# Refining a minibinder against a Chloroflexota DUF5615 domain-containing protein

Target sequence: MQGTTSGERSIRLYVDTDITPKLARILRSRGYDVVSAHEIGLAEVTDEGHMTFAAAKRRALLSCNARDFTPIFEDYWFAGRDHSGVIVSAQLELGEMLRRVMAFLDNVTADEMRNNWKNLAEFAERSQS

Starting minibinder, 78 residues: MSRYFGVVSEEAQRRIYEAGLRFLEERGVGEDPEEQRRAFRALRRYLREHFELDNDDPDEADWWYMEFAVQIMNEVLR

Modelled complex:
């Protein structure tokens, strides 16, 4: 941990339409910078649209639809288009997803996530309160 | 930072990482983006064919191969 710039090192999250907007609301109440596609009127955009918006806003994309984002991620990477990362997850009950996302956001920096692909299951353990 | 990779033990992770690095070294990875894309896809296929992950969901296995391949390629391209 570098300890000099907290805002730019923290992941800013964009939550895909396949995830309840309650997740974003709870995360914001706990101090995380999170928006949901549902909350900002983007529920009807394509997966490419979600990726484009998230990248433009420097937000990591969280989705349960990893299969559809695989080719999009490849196209970004090898076309030289920057993005702030794709976080994939299985379908989870809200409480478990909240726990994993909080652990993820607490332990993964925005720099580490840039142009990256990570599985939310990295934080599947329930050792955190 | 403590991370848990679920169905992939730490030993399996090390074996996957080491094998992937050797695969890319033997193949060679240039600076041409199209060569890098081909190497990335070849690496993912290689990992999929040589390392079976014990998953309930075959799609989740592909997500882990993707994550490992990204990590390995970033190390090589760094």
């Amino acid at each position: 941990m570098q300890g000099t710039t907290s805002g730019e090192r923290s992941i800013r999250l964009y939550v895909d339409t396949d995830i309840t907007p309650k997740l974003a609301r709870i995360l914001r109440s706990r101090g995380y910078d999170v928006v949901s596609a549902h909350e900002i009127g983007l529920a009807e955009v394509t997966d490419e649209g979600h990726m484009t918006f998230a990248a433009a806003k420097r937000r990591a994309l969280l989705s349960c639809n990893a299969r559809d984002f695989t080719p999009i991620f490849e196209d970004y990477w090898f076309a030289g288009r920057d993005h702030s990362g794709v976080i994939v997850s299985a379908q989870l009950e809200l409480g478990e997803m909240l726990r994993r996302v909080m652990a993820f956001l607490d332990n993964v920096t925005a720099d580490e996530m840039r142009n990256n692909w990570k599985n939310l299951a990295e934080f599947a353990e329930r050792s955190q309160s | 930072m403590s991370r848990y990779f679920g169905v992939v033990s730490e030993e399996a992770q090390r074996r996957i990482y080491e094998a992937g690095l050797r695969f890319l070294e033997e193949r060679g990875v240039g600076e041409d983006p199209e060569e890098q894309r081909r190497a990335f896809r070849a690496l993912r296929r290689y990992l999929r064919e040589h390392f079976e992950l014990d998953n309930d969901d075959p799609d989740e296995a592909d997500w882990w191969y993707m994550e490992f391949a990204v990590q390995i390629m970033n190390e090589v391209l760094r």

The site on the target combined a helical face, carrying acidic E74 and D75 beside aromatic F73, W77 and F78, with a strand around W117 to N119 and nearby A121 and E122. Binder helix 2 met the helical face with F40 and several arginines. Helix 3 reached both that face and the strand, while the binder's N-terminal loop lay near target E122.

All structures and binding outcomes here were computed by a prediction model rather than measured. Each round altered the parent sequence, meaning the best design up to that point.

## Helix 3 and the target strand

Round 1 introduced R3W/E60Y, and predicted affinity fell. Binder position 3 only grazed target E122 with either side chain. E60 had just reached target A121, whereas Y60 lay against A90, N119 and A121 and hydrogen-bonded to the A90 backbone. Binder W63 meanwhile lost touch with A90, so the rings may have competed for room.

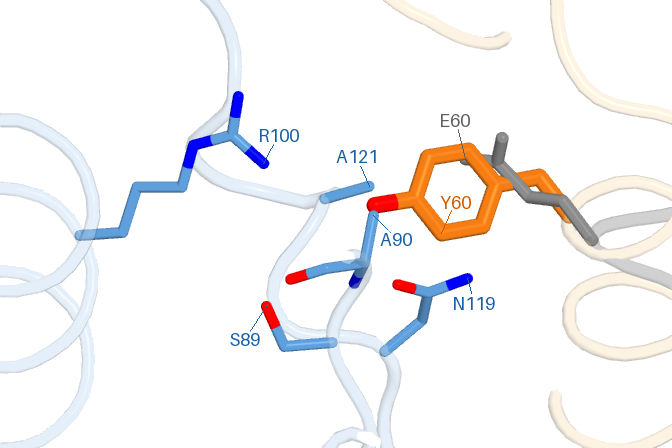
E60Y near target A90, N119 and A121, with the old side chain in gray, the new one in orange and target residues in blue. Each close-up shows one of several predicted models, with close polar atoms joined by dashes; only those that persist from model to model count as bonds in the text.

In round 2, W63A raised predicted affinity sharply and became the parent sequence. Alanine gave up the tryptophan's contacts with target A66, V88, S89 and A90 but kept the backbone hydrogen bond to W117. Elsewhere, binder R41, M73 and N74 settled against target E74, F78 and W77, respectively. Removing the bulky ring probably let the binder sit closer to the helical face.

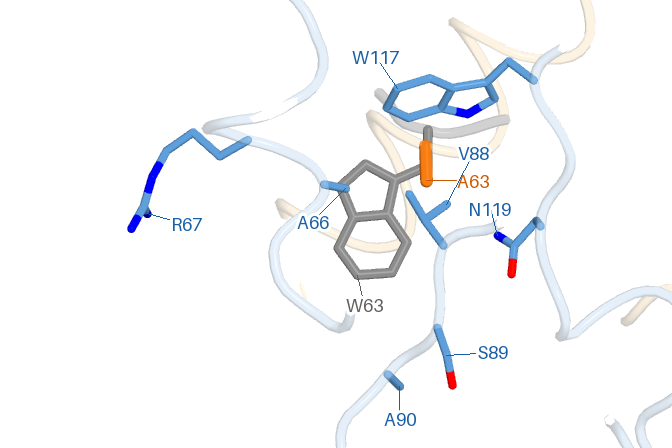
W63A among target A66, V88, S89, A90 and W117.

R3V/E67N, in round 3, underperformed in silico. Valine removed the salt bridge that binder R3 now made with target E112. N67 kept the hydrogen bond to the target N119 backbone and replaced a like-charge approach to E122 with a hydrogen bond. That apparent relief came with looser packing at target E74 and F78, and neither swap could be blamed alone.

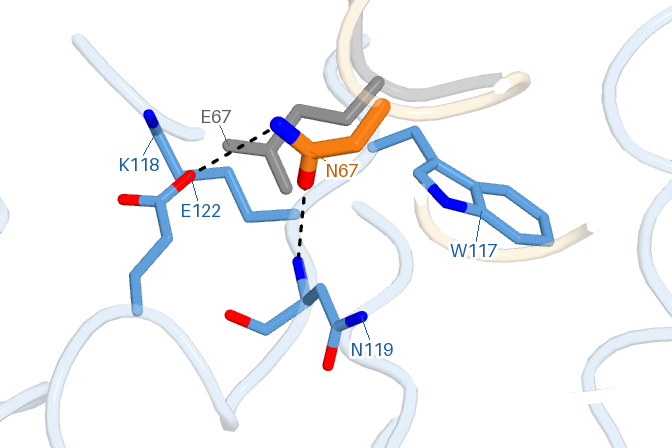
E67N beside target W117, K118, N119 and E122.

Round 4 tested R45E/W64Q, which was predicted to be severely damaging. Binder position 45 had no lasting target contact before or after. W64 had covered target N119, A121 and E122, and glutamine held none of them. Losing that broad surface was the likelier cause, although the charge reversal may also have mattered near an acidic site.

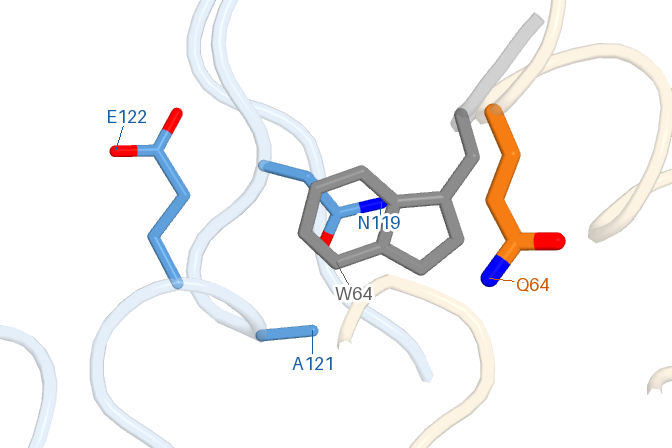
W64Q opposite target N119, A121 and E122.

## Helix 2 and the helical face

The calculation strongly disfavored Q36F/D59Q in round 5. Binder F36 rested on target F78 as glutamine had, but binder M73 lost its hold on that ring. Q59 only brushed target R67, where aspartate had formed a salt bridge. Either change could have contributed.

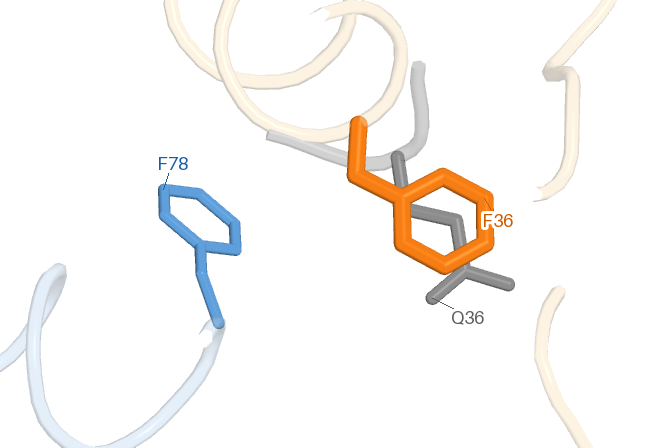
Q36F next to target F78.

With R44P/E60G in round 6, predicted affinity fell steeply. Proline erased the salt bridge from binder R44 to target E74, and glycine dropped light contacts with target A90, N119 and A121. Binder R37 also lost its bridges to target E74 and D75. Both new residues tend to destabilize helices, which may explain why the disruption spread.

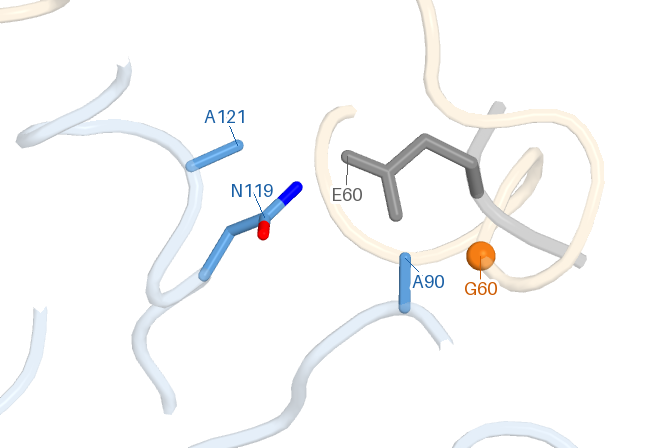
E60G near target A90, N119 and A121.

Round 7 brought R37N/M73T, which underperformed the parent sequence in silico. Binder N37 hydrogen-bonded to the backbone of target F78 but could not replace the arginine's salt bridges to E74 and D75. The shorter T73 still reached target W77 but no longer F78. The pair thus gave up both charge pairing and nonpolar coverage.

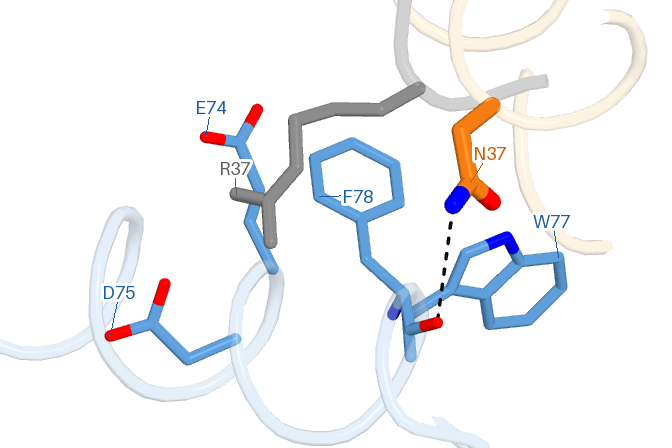
R37N facing target E74, D75, W77 and F78.

## The N-terminal loop and the ends of helix 3

F5G, in round 8, was predicted to be tolerated, and the parent sequence stayed as it was. Binder F5 had leaned on target E122, while glycine merely skimmed R126. The ring apparently contributed little.

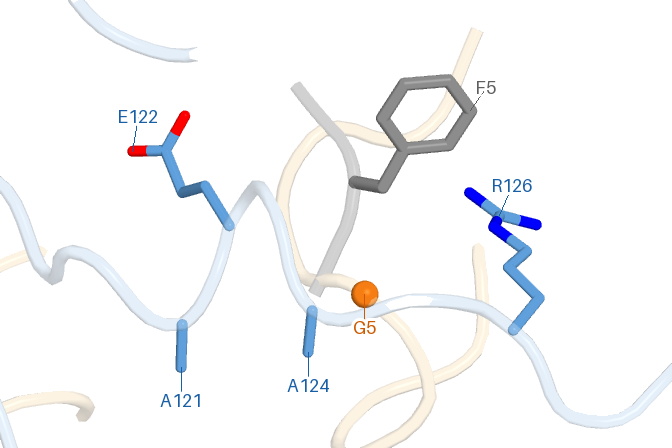
F5G near target E122, A124 and R126.

In round 9, D59H left predicted affinity about level and was not kept. Histidine traded the salt bridge with target R67 for a glancing contact, while binder E67 gained contact with target W117. The bridge therefore looked dispensable. This cast suspicion on Q36F in round 5, though histidine and glutamine need not behave alike.

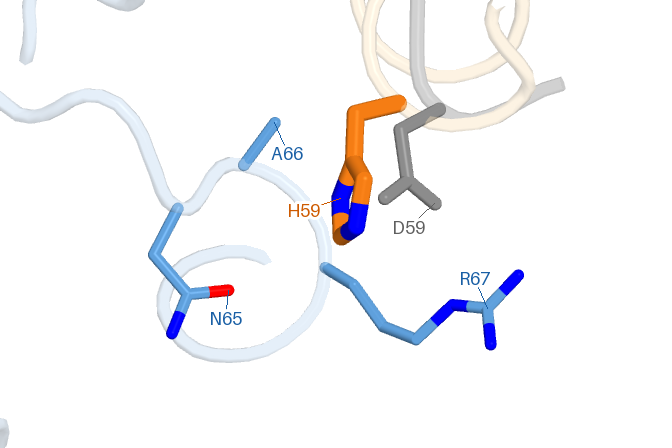
D59H beside target N65, A66 and R67.

Round 10 combined Y4F/M73L, which was predicted to be advantageous, and both swaps joined W63A in the parent sequence. Binder F4 lost the tyrosine's faint contact with target E122. L73 spanned target W77 and F78 as methionine had, and binder P33 now met F78 too. The less flexible leucine may have suited those rings better, but neither swap was tested alone.

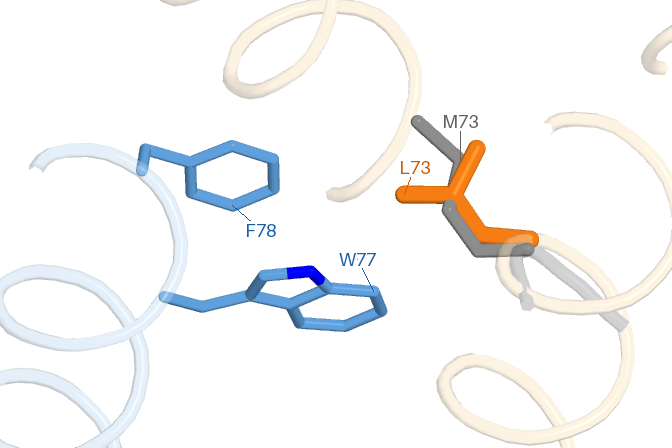
M73L against target W77 and F78.

## The strand and its surroundings

Round 11 made the reversion A63W, and predicted affinity dropped sharply. Tryptophan again touched target A66, V88, S89 and A90, as well as N119, but the backbone hydrogen bond to W117 disappeared. Binder P33, R37 and R41 also lost packing on the helical face. Together with round 2, this suggested that bulk here bought local contact at the expense of the overall fit.

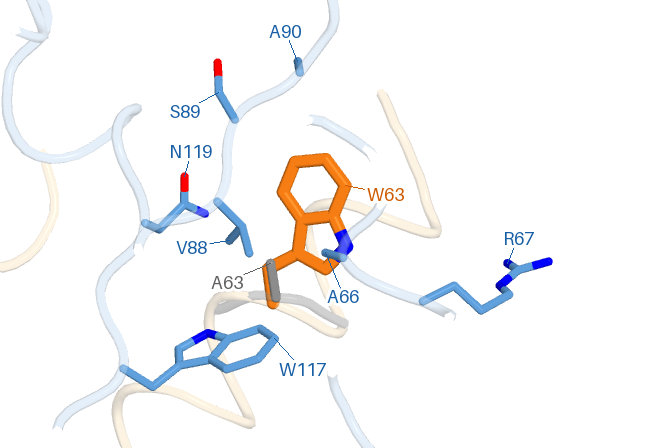
A63W amid target A66, V88, A90, W117 and N119.

R3E, in round 12, made little difference to the calculation and was not carried forward. Binder R3 had no persistent target contact in this parent sequence, and glutamate formed a salt bridge with target R126. An ion pair on a presumably exposed loop may barely repay the cost of displacing water.

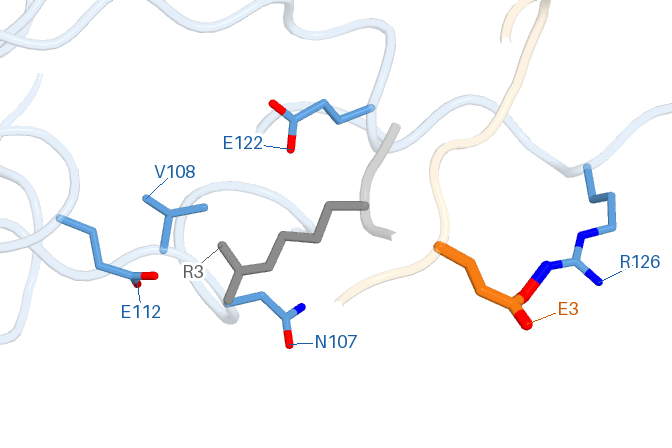
R3E with target E112, E122 and R126.

## Around target E74, F78 and N119

Round 13 tried F40M alone, a swap strongly disfavored by the calculation. Binder F40 had lain across target E74, W77 and F78, whereas methionine reached only W77. Packing by binder P33, R37 and R41 receded as well. The flat aromatic ring appeared to anchor helix 2 in a way that a flexible nonpolar chain could not.

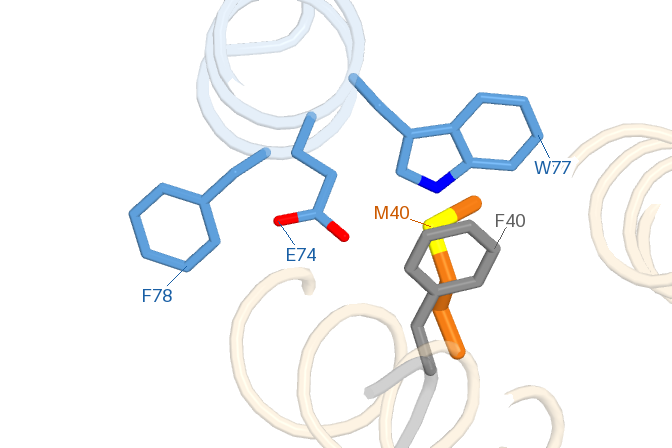
F40M facing target E74, W77 and F78.

In round 14, R37L/E67Q lowered predicted affinity. Binder L37 stayed against target E74 and F78 but forfeited the salt bridges to E74 and D75. Q67 kept its hydrogen bond to the target N119 backbone and added one to E122. As in round 7, losing the arginine's charge was a plausible cause, although neutralizing binder E67 had also accompanied a decline in round 3.

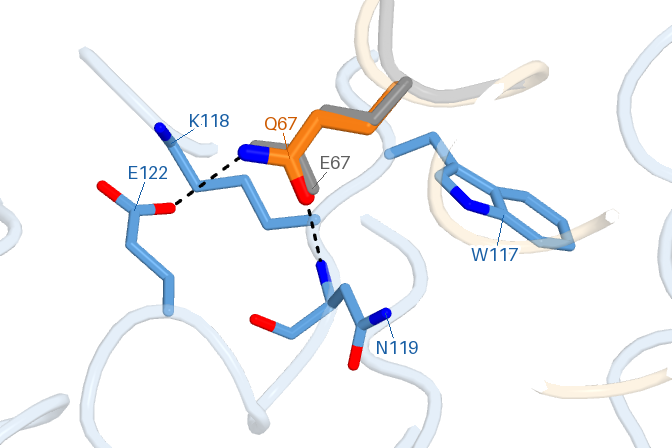
E67Q alongside target K118, N119 and E122.

Q36Y/A63V, in round 15, underperformed by a wide margin in silico. Binder Y36 lost the glutamine's contact with target F78. V63 retained the backbone hydrogen bond and pressed against target W117 and N119, while binder R37 lost its bridge to target E74. Even valine may have been too large, though the result also echoed the aromatic swap at position 36 in round 5.

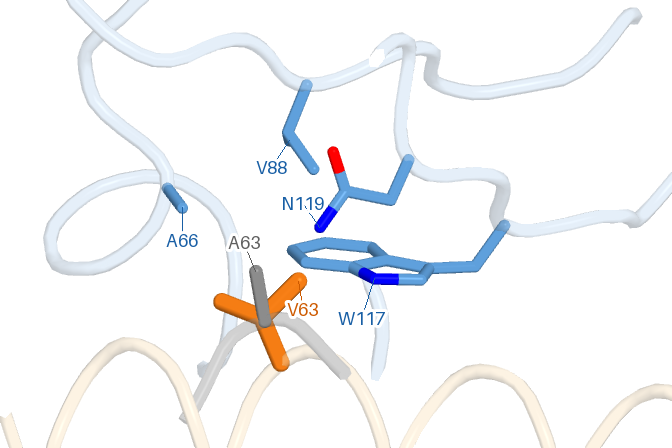
A63V near target A66, V88, W117 and N119.

Round 16 made P33M, which was predicted to be tolerated without a gain and was not adopted. Methionine touched target F78 just as proline had, so the longer side chain seemed to add nothing.

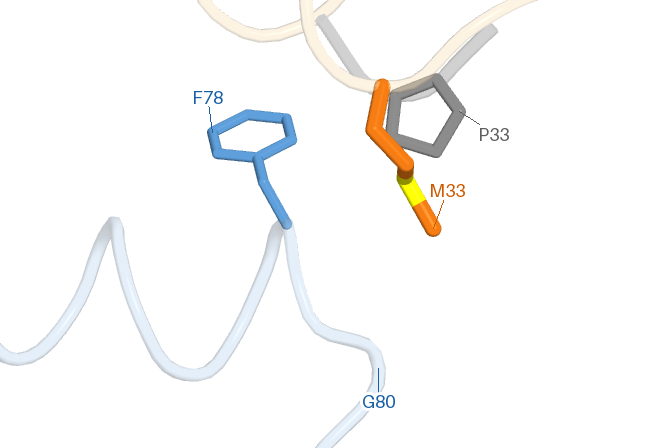
P33M beside target F78 and G80.

## The whole interface

The best design was Y4F/W63A/M73L. It far outperformed the starting sequence in silico, and its interface was predicted with confidence.

Final sequence: MSRFFGVVSEEAQRRIYEAGLRFLEERGVGEDPEEQRRAFRALRRYLREHFELDNDDPDEADAWYMEFAVQILNEVLR

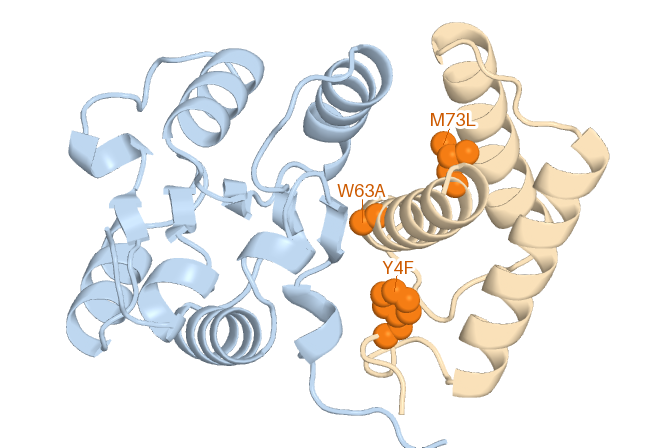
The final complex, with the target in pale blue, the binder in pale orange and the side chains changed by Y4F/W63A/M73L as orange spheres.

On the helical face, the predictions favored aromatic F40 in the binder against target W77 and F78, with a nonpolar side chain such as L73 also spanning those rings. They favored keeping arginines at binder positions 37, 41 and 44 opposite target E74 and D75, although R37 and R44 changed only in paired swaps and R41 was never varied.

Along the strand, the clearest preference was for a small alanine at binder position 63, hydrogen-bonded through the backbone to target W117. Paired swaps also supported a broad W64 and gave no reason to replace E67. Binder positions 3, 5, 33 and 59 each accepted a single swap with little predicted effect.

The calculations argued against bulk at binder position 63 and against losing the ring at 40. Less directly, they disfavored aromatics at 36 and proline or glycine at helical positions 44 and 60. Extra local contacts were generally not favored when the binder's grip on target E74 and F78 loosened in exchange.